User: The target is a DUF403 domain-containing protein from Arcobacteraceae.

Target sequence: MEQLLTTNVANNLYWFGRYLERVEATLIETLFHFDKIVDIDKDSGKKFYKKLGIDIEYTNAKDFLKESIFGKHDANIYKLISYAKENAIISRSNIDTEAFGSVIELADLLKHSSHANFSIDCRFIEYILSLISQIWGELTRREKRDTSDYFIRLGKFVEKVDFHLRVGHDKEFSLVVIEEIDKIATILAPNAKFKTYDENDTYEAILNSVNSKINKIIVEEE

Starting minibinder: NQFKVRRKLIKAIFRLQRLLDFLAESGFKSTKDQIVLARKIRDAAEEVARLTSAYIQAIKEEG

Backbone model:
Amino acid sequence: MEQLLTTNVANNLYWFGRYLERVEATLIETLFHFDKIVDIDKDSGKKFYKKLGIDIEYTNAKDFLKESIFGKHDANIYKLISYAKENAIISRSNIDTEAFGSVIELADLLKHSSHANFSIDCRFIEYILSLISQIWGELTRREKRDTSDYFIRLGKFVEKVDFHLRVGHDKEFSLVVIEEIDKIATILAPNAKFKTYDENDTYEAILNSVNSKINKIIVEEE
Amino acid sequence: NQFKVRRKLIKAIFRLQRLLDFLAESGFKSTKDQIVLARKIRDAAEEVARLTSAYIQAIKEEG
């Protein structure tokens, strides 16, 4: 049975996947750079965030965690989780009930921690990551792949590629993810023509082509 | 010492988990893509195994 989505719902499901993936990928890097700040290079966190276009400031490794989550910059985790929550609320009827509840739980955790005399440490980061893993697990339990699931996955996979481009990791795996993006794009827009990627194209050219496909799928469906 | 090793282990577990999640989410049928992913999963699993041993050793030394 085909499921019809409005452009607004499709866009919110896509960005839900994008923001949730961005939070997860950033926090994993945050744990990595926490150890580097302690052991090797106090500027490790600044170098990482510079790749994201962010000038982060912190006094030590523990303060780096606080600034990563609640700092005044566009990649702070509290803001990104709040965006994911807003996207989930708008598309509530198209998200697994248990996954939706877990998203609300995650957002409430961050809201409560922002107003408490709460010490931010690596275990708090690990707990956030475990809740995100639970959300993904709940989203992937379904026997059927429907249109809502495809938009969430599209967001997740586009963010994986985008993040790898910025951070500069694992080009071979990124190309595998791009092939999955193309399969989903074909499912969501079977009559659209999409340019195939040349393996010699720069990451920027590939990502721009992917973003163009996404815009066609979401905007042109209406 | 044991806390640092624990953090490395937890990070390795999340990396492995993300690769396994991608495997479950993908529908690709290319043998090349399957081999690339299988190698990444194997490497991540070996890192988890190595860090598990290191963590057990760290607990013994500090206990």

All structures and binding effects here are computed predictions, not experimental findings.

The first step is S26E, at a binder loop serine resting against target Glu180. Which direction does binding move?

Model: Sharply downward, by prediction. No reliable bound arrangement emerges, possibly because the new carboxylate repels target Glu180. The starting design remains the template, the best so far.

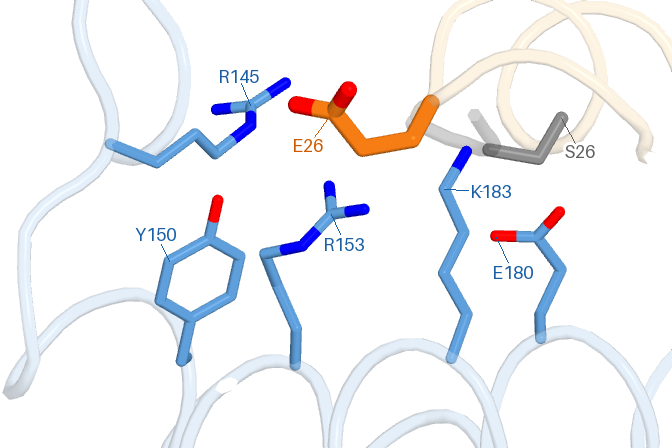
S26E near target Arg153, Glu180 and Lys183, with the old side chain gray, the new one orange and target residues blue. These views use one predicted model apiece and draw its polar contacts as dashes; some don't hold up in repeat predictions, and the text doesn't count them.

User: Binder Arg18 forms salt bridges with target Glu21 and Glu24 and touches Ile28. How does R18M compare with the template in affinity?

Model: It is predicted to fall far short, with no dependable placement. Methionine keeps a long side chain but drops the charge those glutamates probably need.

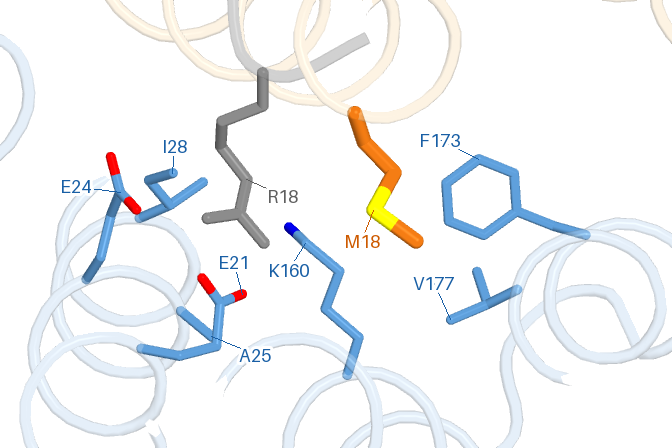
R18M beside target Glu21, Glu24 and Ile28.

User: Binder Phe28 touches target Glu180, while binder Lys40 meets target Asp170 and Phe173. Could F28L+K40H cost some grip?

Model: No, the modelled grip tightens, and this becomes the template. Leu28 lies against target Val176, and binder His40 and Leu37 against target Phe173. Nonpolar packing may outweigh the lost salt bridge to Asp170, but neither mutation can be credited alone.

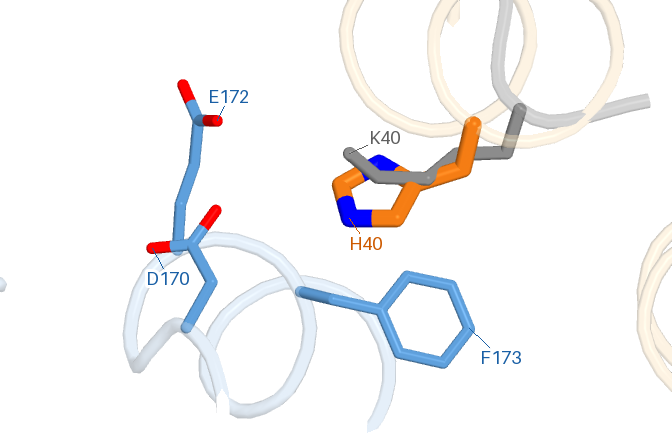
K40H beside target Asp170, Glu172 and Phe173.

User: Binder Arg6 pairs with target Glu126 but sits near the target's like-charged Arg123. True or false: R6L costs binding.

Model: True, predicted binding is lost. Leucine makes no lasting contact. Although binder Lys11 gains a salt bridge to target Asp35, the Glu126 pairing apparently matters more.

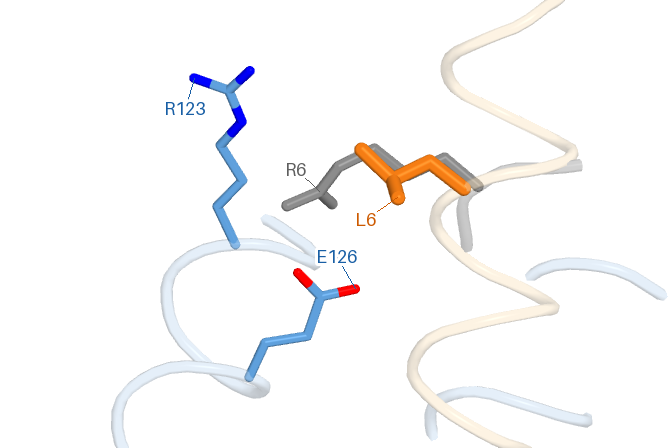
R6L near target Arg123 and Glu126.

User: Phe3, in the binder's first helix, has no stable target partner. Which way does binding go with F3E?

Model: Upward in the model, so F3E joins the template. Glu3 forms a salt bridge with target Arg123, plausibly easing the crowding of positive charge near binder Arg6. Farther away, binder Lys29 and Ser30 gain backbone hydrogen bonds to target Glu179.

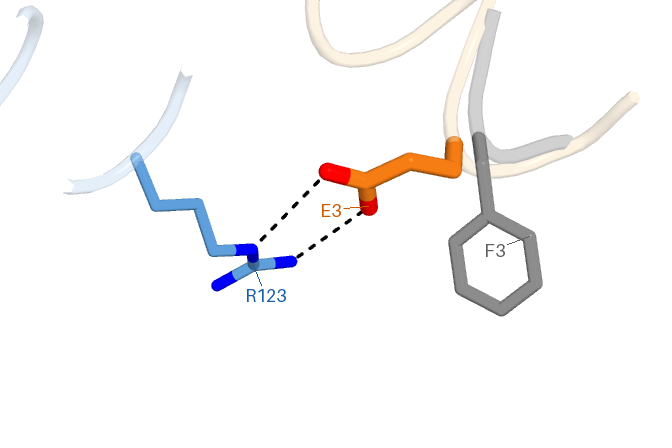
F3E beside target Arg123.

User: Binder Ser26 still rests on target Glu180. How does S26K compare with the template?

Model: Its predicted affinity falls far short, and no convincing complex forms. Both charges fare badly here, suggesting that this loop position needs a small side chain.

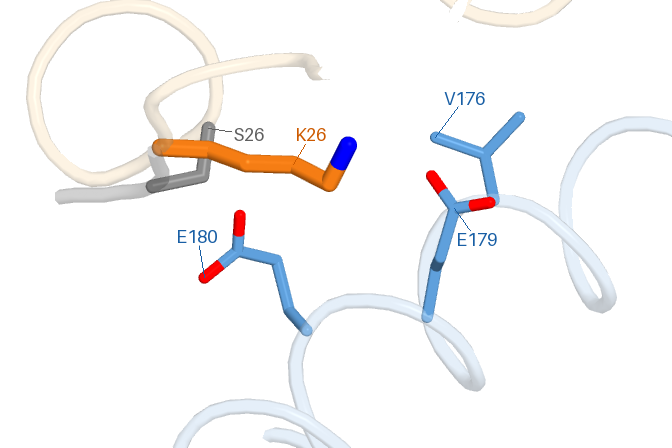
S26K near target Val176, Glu179 and Glu180.

User: Binder Phe22 nestles among target Phe157, Val176, Val177 and Glu180. Could F22M loosen the grip?

Model: Yes, the computed grip loosens greatly. Methionine keeps only Phe157 and Val177, and binder Ser26 and Leu37 lose contacts too. A flexible chain probably fills this largely hydrophobic patch less well than a broad ring.

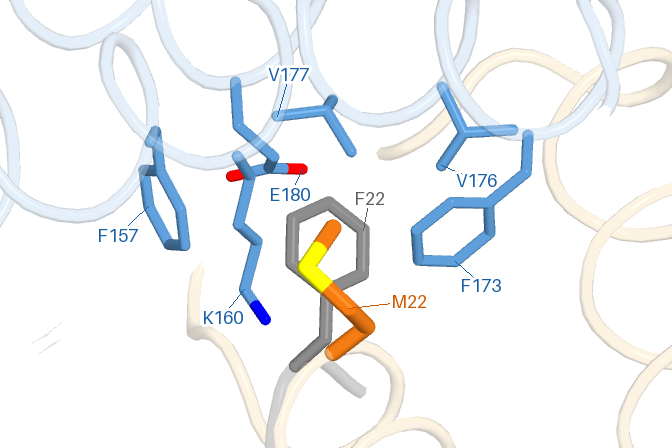
F22M among target Phe157, Val176, Val177 and Glu180.

User: E3R+F22I changes that same binder phenylalanine, plus the glutamate paired with target Arg123. True or false: binding suffers.

Model: True, much predicted binding is lost, and the binder's placement is uncertain. Repulsion from Arg123 and loss of the ring could both contribute.

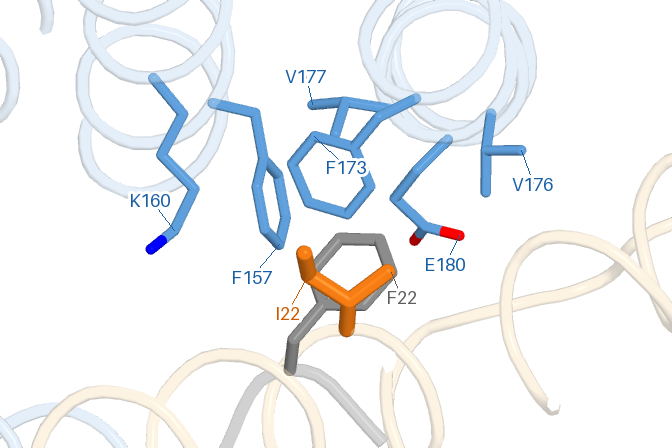
F22I among target Phe157, Val176 and Val177.

User: Binder Leu19 touches target Phe173, and binder Lys29 has a backbone hydrogen bond to target Glu179. Where does L19F+K29D move binding?

Model: Nowhere much; the prediction stays about flat, and the template stands. Phe19 keeps the Phe173 contact and Asp29 pairs with target Lys183, while the loop loses contacts with Glu179. Gains and losses may cancel.

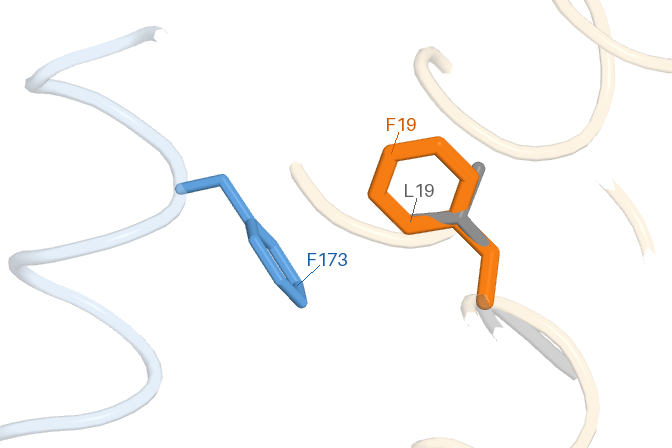
L19F beside target Phe173.

User: Binder Lys4 forms a salt bridge with target Asp39. How does K4N measure up to the template?

Model: It matches closely in predicted affinity and is not carried forward. Asparagine finds no regular partner, so this bridge near the helix's start seems dispensable.

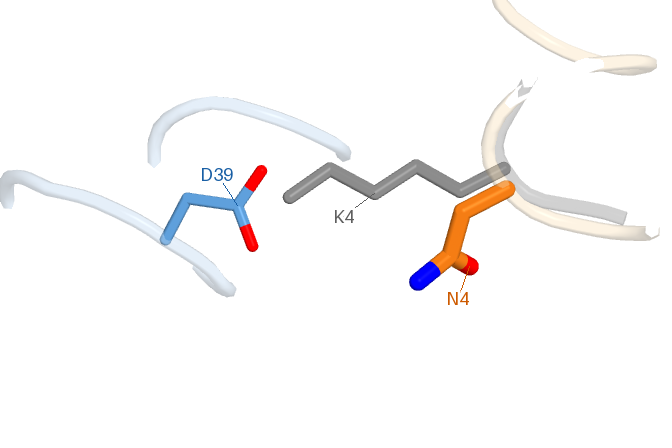
K4N near target Asp39.

User: Binder Lys8 only grazes target Asp35, while Val36, in the binder's second helix, lies on target Glu172 and Val176. Could K8Y+V36S cost some grip?

Model: Yes, the predicted grip loosens severely, leaving no trustworthy bound structure. Small, polar serine may sacrifice valine's packing, though the bulky tyrosine could also be responsible.

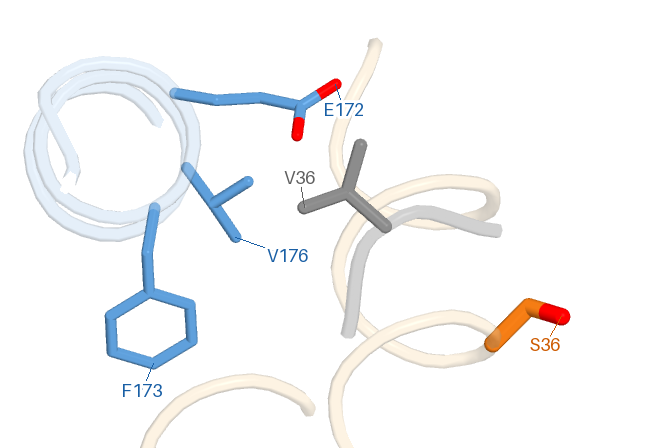
V36S, overlaid on the template's pose, near target Glu172, Phe173 and Val176.

User: True or false: R18N, replacing the binder arginine that bridges target Glu21 and Glu24, costs binding.

Model: True, modelled binding is lost. Asparagine merely brushes target Glu24 and Ile28. Together with R18M, this suggests the position needs both reach and positive charge.

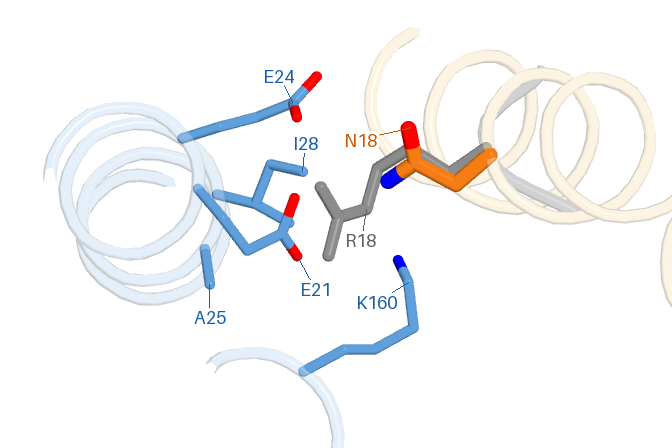
R18N beside target Glu21, Glu24 and Ile28.

User: Binder Arg6 contacts target Glu126 and Arg123, and binder Leu37 touches target Phe173. Which direction does R6A+L37F take binding?

Model: Steeply downward, by prediction, with no well-defined complex. Losing the Glu126 bridge probably hurts, as with R6L, but the larger ring's share cannot be separated.

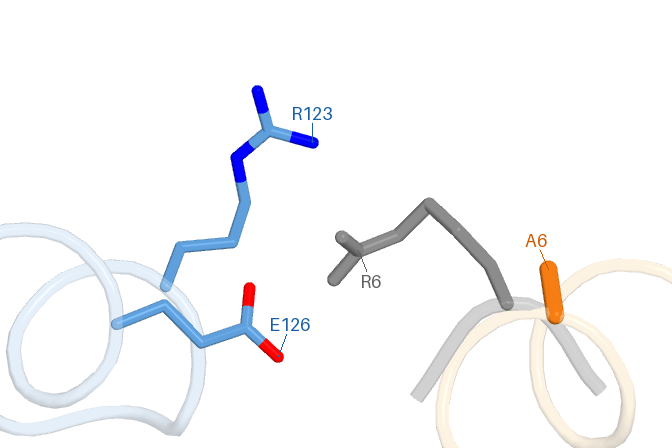
R6A near target Arg123 and Glu126.

User: Binder Arg7 lies against target Phe34 and Cys122 and pairs with Asp35. How does R7D compare with the template?

Model: It falls short in computed affinity. Aspartate holds no persistent contact, and binder Arg6 loses its bridge to target Glu126. The short acid likely cannot reach the packing surface and is repelled by Asp35.

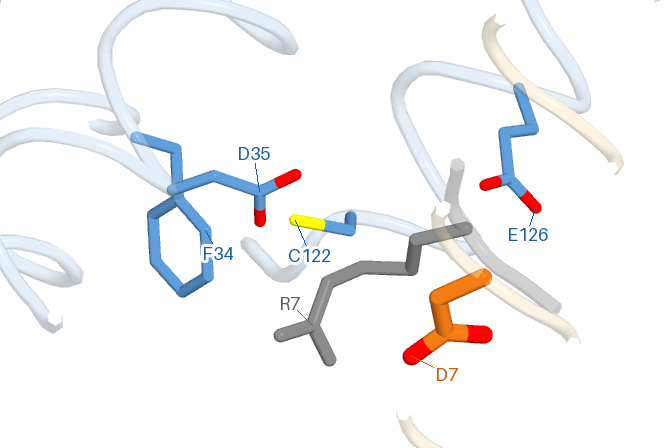
R7D among target Phe34, Asp35, Cys122 and Glu126.

User: Binder Phe22 covers the patch around target Phe157, and binder Ser30 has a backbone hydrogen bond to target Glu179. Could F22A+S30I weaken the grip?

Model: Yes, the expected grip is far weaker, and the model cannot place the binder with confidence. Alanine presumably leaves the patch unfilled, consistent with F22M, though isoleucine may also disturb the loop.

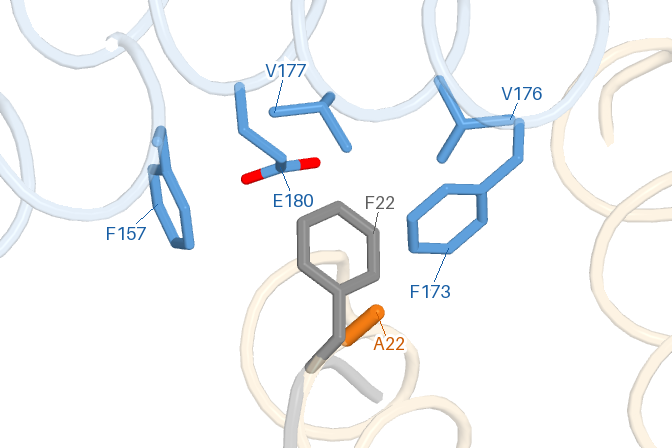
F22A among target Phe157, Val176 and Val177.

User: Binder Ile10 touches target Glu126, and binder Asp33 rests on target Val176, close to Glu179. True or false: I10V+D33H costs binding.

Model: False; it gains predicted binding and becomes the template. Val10 still touches Glu126, while His33 keeps Val176 and hydrogen-bonds to Glu179. Replacing repulsion between acids with a hydrogen bond is a plausible reason, although neither mutation is tested alone.

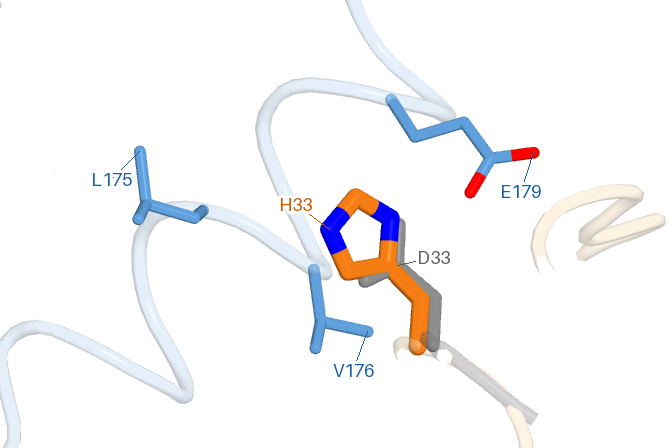
D33H beside target Leu175, Val176 and Glu179.

User: Binder Phe22 contacts target Phe157, Val176, Val177 and Glu180, and binder Leu28 meets target Val176 and Glu179. Which way does F22Y+L28N move binding?

Model: Downward in the prediction. Tyr22 touches target Phe157, Phe173 and Val177, Asn28 makes a backbone hydrogen bond to target Lys183, and binder Lys29 loses its bond to Glu179. Both replacements are more polar and give up Val176, which may explain the decline.

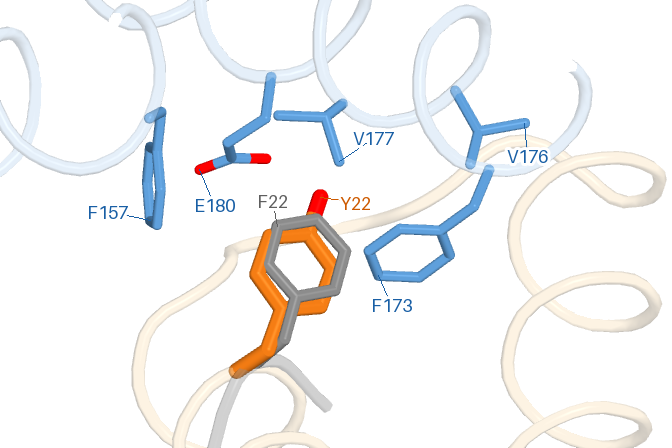
F22Y among target Phe157, Phe173, Val176 and Val177.

User: Which design is best overall, and what does this target want from a binder?

Model: The best carries F3E+I10V+F28L+D33H+K40H and is predicted to bind far better than the start.

Final sequence: NQEKVRRKLVKAIFRLQRLLDFLAESGLKSTKHQIVLARHIRDAAEEVARLTSAYIQAIKEEG

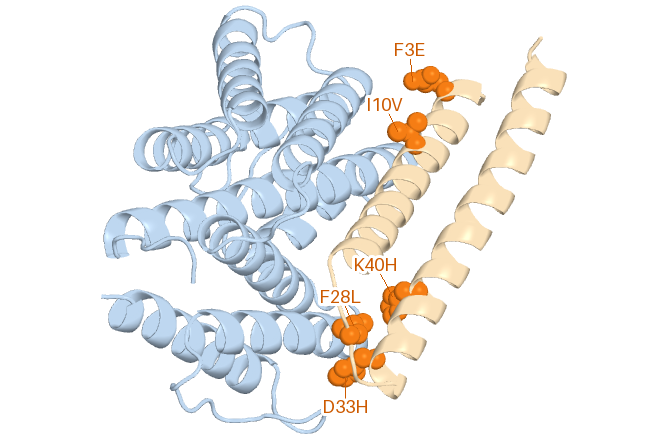
The final complex, with the target pale blue, the binder pale orange and side chains that differ from the start as orange spheres.

On the binder's first helix, the predictions favor long, positive side chains facing target acids: Arg6 at Glu126, Arg7 at Asp35, and Arg18 at Glu21 and Glu24. They also favor glutamate at position 3, opposite target Arg123, and phenylalanine at 22, against target Phe157, Val176 and Val177.

In the binder's loop and second helix, they favor a small serine at 26. Paired mutations give less direct support for nonpolar Leu28, Val36 and Leu37 over target Val176 and Phe173, and for histidines at 33 and 40, which hydrogen-bond to target Glu179 and Asp170 in the final model.

Binder position 4 appears tolerant, as do 19 and 29 when changed together. The predictions argue against removing the charge at 6, 7 or 18, giving up the ring at 22, or placing a long, charged side chain at 26.